The target is an ATPase from Roseobacteraceae.

Target sequence: MTDHILITGCSGGGKTTLINALAKRGHLIVPEPGLRIVQDERASGGSALPWIDMAAFLWRALEMAKADLARMADQSPTVFYDRGLLDAAVGLKTLCDVPFCETLGPVFPYATRVILAPPWRNNFEQTDDRQHSFKEAKREYDSIRGAVQDLKCDIVTLPFLDIAARVAFVERTFGLKRPLGINPTNRRKP

Starting nanobody, numbered sequentially: QVQLVESGGGLVQSGDSLRLSCTASGRTIGFNFMGWYRQAPGKRRELVADINIGGVTQYADSVKGRFTISRDNTKDTVYLQMNSLKPEDTAVYYCNAISMGLRKEYWGKGTQVTVSS

All structures and binding outcomes here are computed, and none has been measured.

## Mutant 1

Problem: What does T57D do in the binder's CDR2?

Solution: It is predicted to be tolerated, with little net effect. Both side chains only graze target Q39. Binder D50 and the V56 backbone gain hydrogen bonds to Q39 without clear benefit, so the starting design stays.

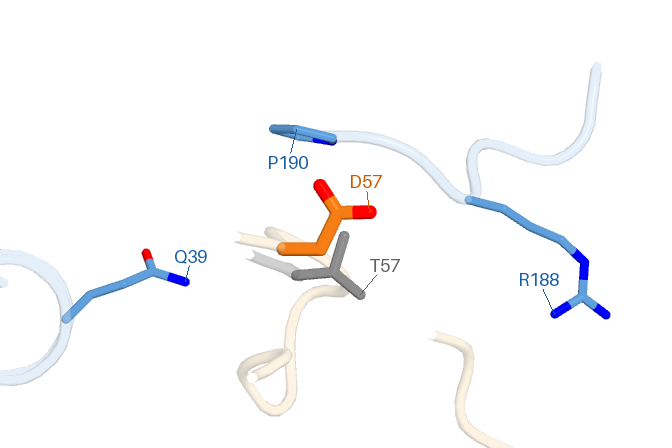
T57D near target Q39, with the old side chain gray, the new one orange and target residues blue. In every panel, a dashed line is a polar contact in that particular model; only those that persist from model to model count as bonds in the text.

## Mutant 2

Problem: How does F31L+M100I+G101S, spanning CDR1 and CDR3, fare?

Solution: The trio is predicted to be advantageous and becomes the best design so far. M100 lay against target G34, V38 and F57, and I100 adds L35 and P50. Position 31 has no lasting contact either way, and 101 just brushes target S11. Fuller nonpolar packing is a plausible cause, though no change is tested alone.

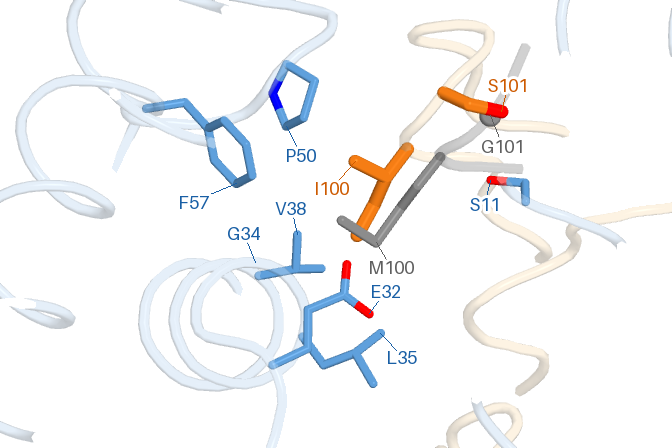
M100I and G101S with target S11, G34, L35, V38, P50 and F57.

## Mutant 3

Problem: What happens with F33I in CDR1?

Solution: The change is predicted to be advantageous and is carried forward. Isoleucine keeps the ring's contacts with target V38 and Q39 but gives up L35. The binder shifts, and its D50 and N52 form hydrogen bonds to Q39. The smaller side chain may let CDR2 settle against this helix.

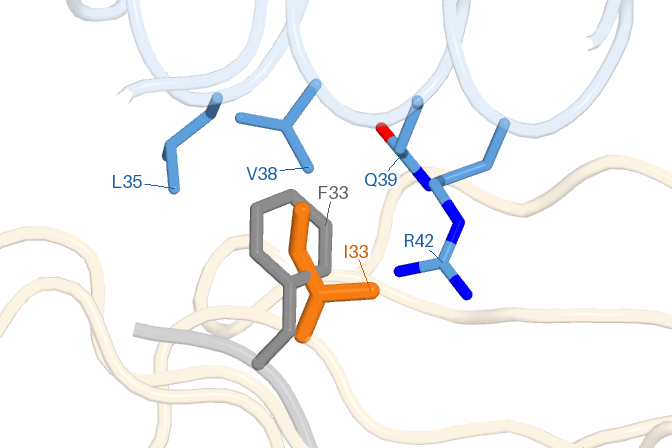
F33I beside target L35, V38, Q39 and R42.

## Mutant 4

Problem: How does I53S affect CDR2?

Solution: The swap is predicted to be tolerated, about level with the best design so far, which stays. Isoleucine rested on target T16 and L35, which serine hardly reaches. That packing appears dispensable, or is offset by contacts gained elsewhere.

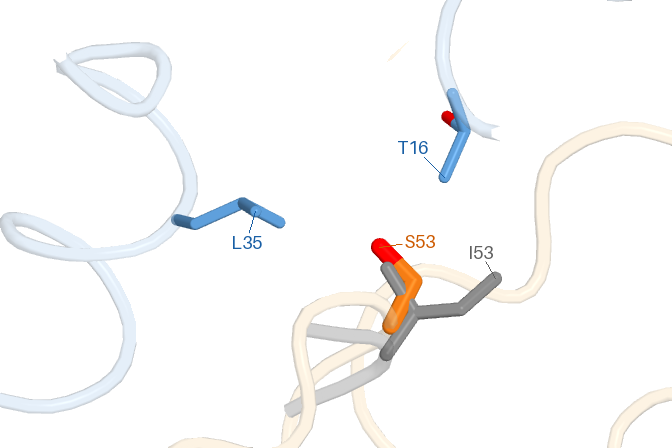
I53S beside target T16 and L35.

## Mutant 5

Problem: What about I53T+R103F, in CDR2 and CDR3?

Solution: This pair is predicted to be severely damaging and is dropped. T53 keeps target T16, loses L35 and makes a backbone hydrogen bond to N20. F103 adds target P50 to arginine's contact with M54. Binder E105 loses its salt bridge to target R42, while D50 gains one. These contacts do not explain so large a setback.

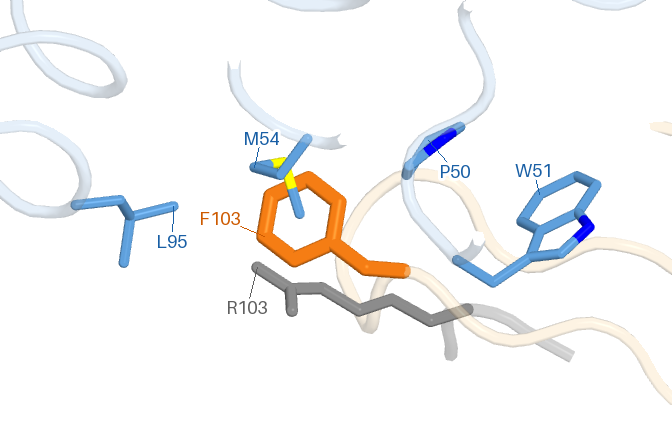
R103F with target P50, W51, M54 and L95.

## Mutant 6

Problem: What follows from I98G+K104E in CDR3?

Solution: Together they are predicted to be advantageous, and both are kept. I98 pressed against target V38 and W51, whereas glycine only skims W51, as does either residue at 104. Binder I33, Y37 and L47 now pack against target R42. Removing bulk may let the surfaces close, but the charge reversal could also contribute.

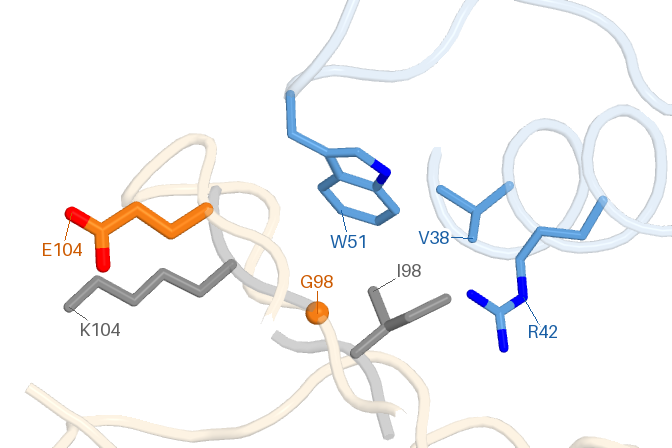
I98G and K104E near target V38, R42 and W51.

## Mutant 7

Problem: What does G98D do at the same CDR3 site?

Solution: It is predicted to be highly damaging, so glycine stays. G98 sits at the edge of target W51, and with aspartate no reliable binding arrangement emerges. Since isoleucine fitted here earlier, the cost of burying a charge may matter more than size.

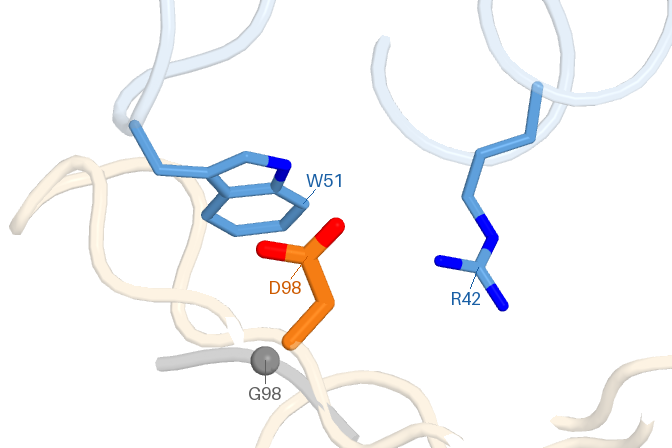
G98D overlaid on the earlier pose, near target R42 and W51.

## Mutant 8

Problem: How does the binder respond to D50G in CDR2?

Solution: The change is predicted to be damaging and is discarded. D50 hydrogen bonds to target Q39, and packs against R42 while forming a salt bridge with it. Glycine retains only a faint touch on Q39, suggesting that the carboxylate usefully serves both partners.

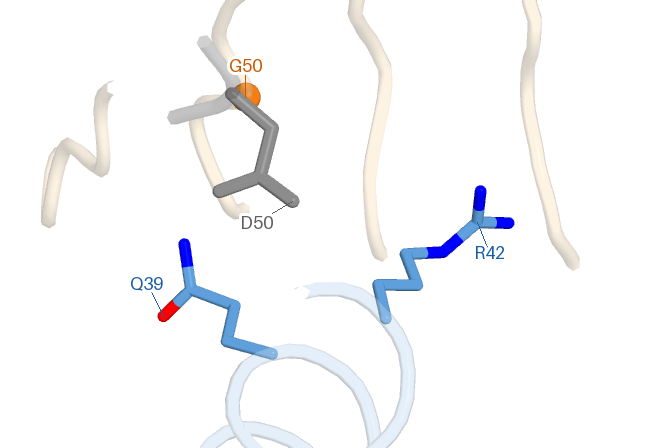
D50G beside target Q39 and R42.

## Mutant 9

Problem: Where does D50R+R103K, in CDR2 and CDR3, lead?

Solution: It is predicted to be severely damaging and is set aside. The binder has no convincing placement. Arginine at 50 would face target R42 with a like charge, a likely problem, although lysine might also disturb R103's packing on target P50 and M54.

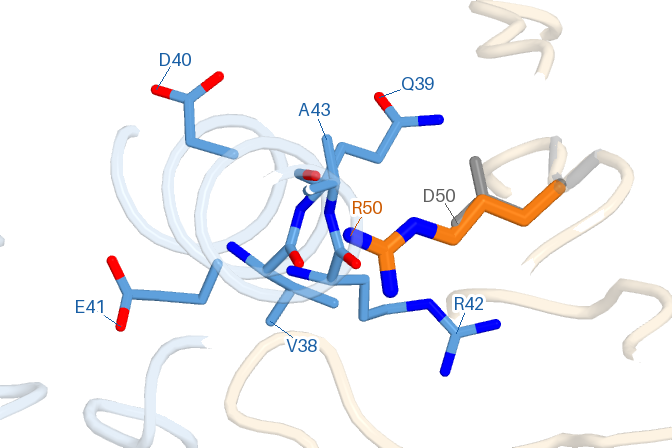
D50R overlaid on the earlier pose, near target Q39 and R42.

## Mutant 10

Problem: What is the effect of I33Y+G98N+E105D across CDR1 and CDR3?

Solution: Heavily damaging is the prediction, and none is kept. The complex cannot be modelled with confidence. Tyrosine might crowd I33's spot on target V38, Q39 and R42, asparagine adds a polar group near W51, and aspartate shortens E105's reach toward R42 and W51. Their effects cannot be separated.

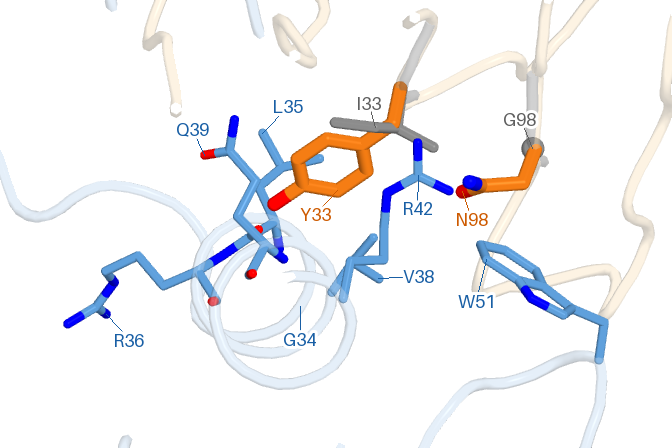
I33Y and G98N overlaid on the earlier pose, with target V38, Q39, R42 and W51.

## Mutant 11

Problem: What does I100S do in CDR3?

Solution: This single change is predicted to be very damaging, so isoleucine remains. I100 covers target G34, V38, P50 and F57, while the serine mutant finds no dependable fit. A small polar side chain probably cannot fill this greasy patch as isoleucine or methionine does.

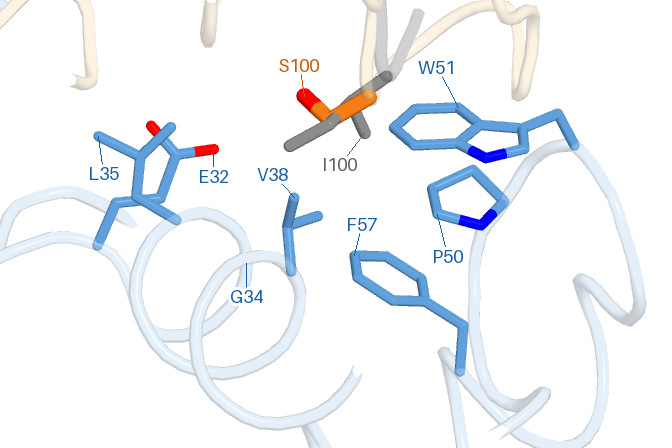
I100S overlaid on the earlier pose, among target G34, V38, P50 and F57.

## Mutant 12

Problem: How does T28N+E105I, in CDR1 and CDR3, compare?

Solution: The pair is predicted to be tolerated, with no real gain, and is not adopted. Position 28 grazes target S133 either way. I105 loses glutamate's salt bridge to target R42 and hydrogen bond to W51, but still lies against W51. Nonpolar contact may compensate for those polar bonds.

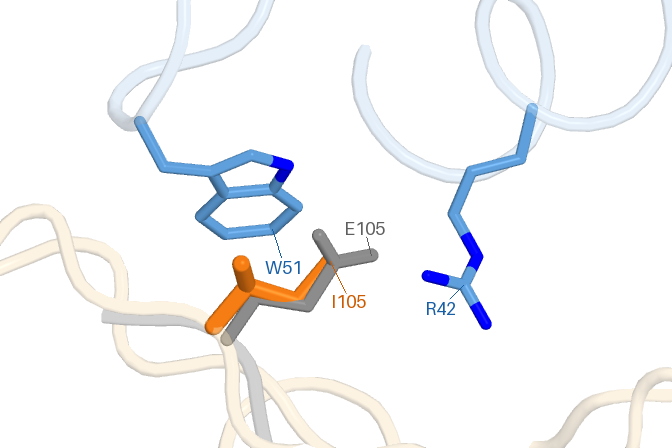
E105I beside target R42 and W51.

## Mutant 13

Problem: What comes of T57S+N96Q+I100T, in and around CDR2 and CDR3?

Solution: The combination is predicted to be strongly damaging and is left behind. The binder moves, and none of the new residues holds a stable contact. Gone are T57's light touch on target Q39, N96's hydrogen bond to R42 and I100's nonpolar packing. Polarity at 100 is a suspect, given I100S, but is not isolated here.

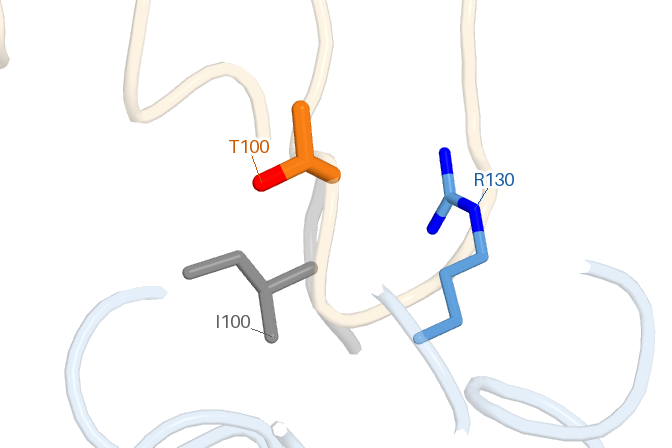
I100T near target R130, with the old binder overlaid on the new pose.

## Mutant 14

Problem: How does S99W play out in CDR3?

Solution: It is predicted to be very damaging, and serine is retained. S99 scarcely meets target W51, and tryptophan leaves the binder without a credible docked position. The large ring may clash or distort the loop.

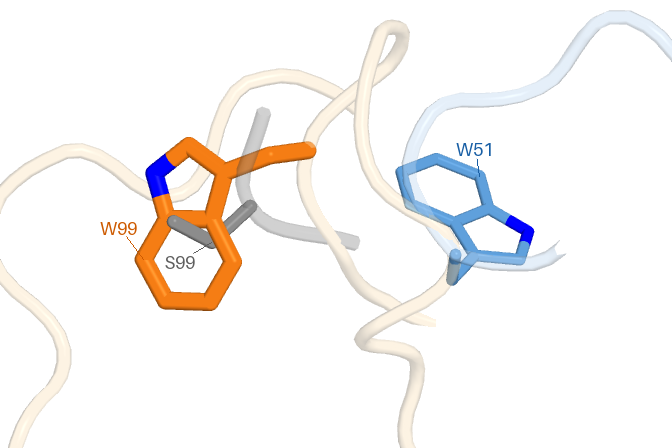
S99W overlaid on the earlier pose, beside target W51.

## Mutant 15

Problem: What does R27G+S99I do in CDR1 and CDR3?

Solution: The pair is predicted to be tolerated, about even with the best design so far, which stands. R27 packed against target R130 despite their like charges, while G27 makes a backbone hydrogen bond to S133. I99, like serine, only brushes target W51, so moderate bulk seems acceptable there.

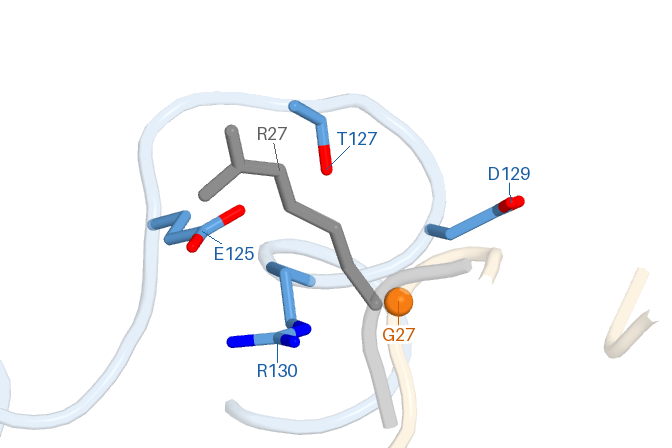
R27G near target T127, D129 and R130.

## What the target wants

The best design overall carries F31L+F33I+I98G+M100I+G101S+K104E and is predicted to bind far better than the start.

Its sequence: QVQLVESGGGLVQSGDSLRLSCTASGRTIGLNIMGWYRQAPGKRRELVADINIGGVTQYADSVKGRFTISRDNTKDTVYLQMNSLKPEDTAVYYCNAGSISLREEYWGKGTQVTVSS

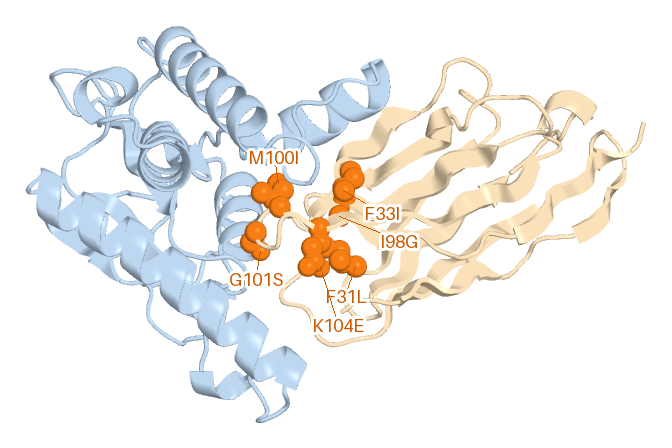
The whole complex, target pale blue and binder pale orange, with changed side chains as orange spheres.

The predictions favor a binder built around the target helix bearing V38, Q39 and R42. They prefer a hydrophobic side chain at binder position 100, covering target G34, V38, P50 and F57, and isoleucine over phenylalanine at 33. Aspartate at 50 pairs with target Q39 and R42, supported by hydrogen bonds from binder N52, Q58 and N96.

Near target W51, the favored design has glycine at 98, and position 105 accepts glutamate or isoleucine. Binder R103 rests on target P50 and M54, and both mutants replacing it fare badly, though each has another change. Positions 27, 28, 53 and 57 appear more forgiving. The predictions argue against losing the acid at 50, a small polar residue at 100, aspartate at 98 and tryptophan at 99.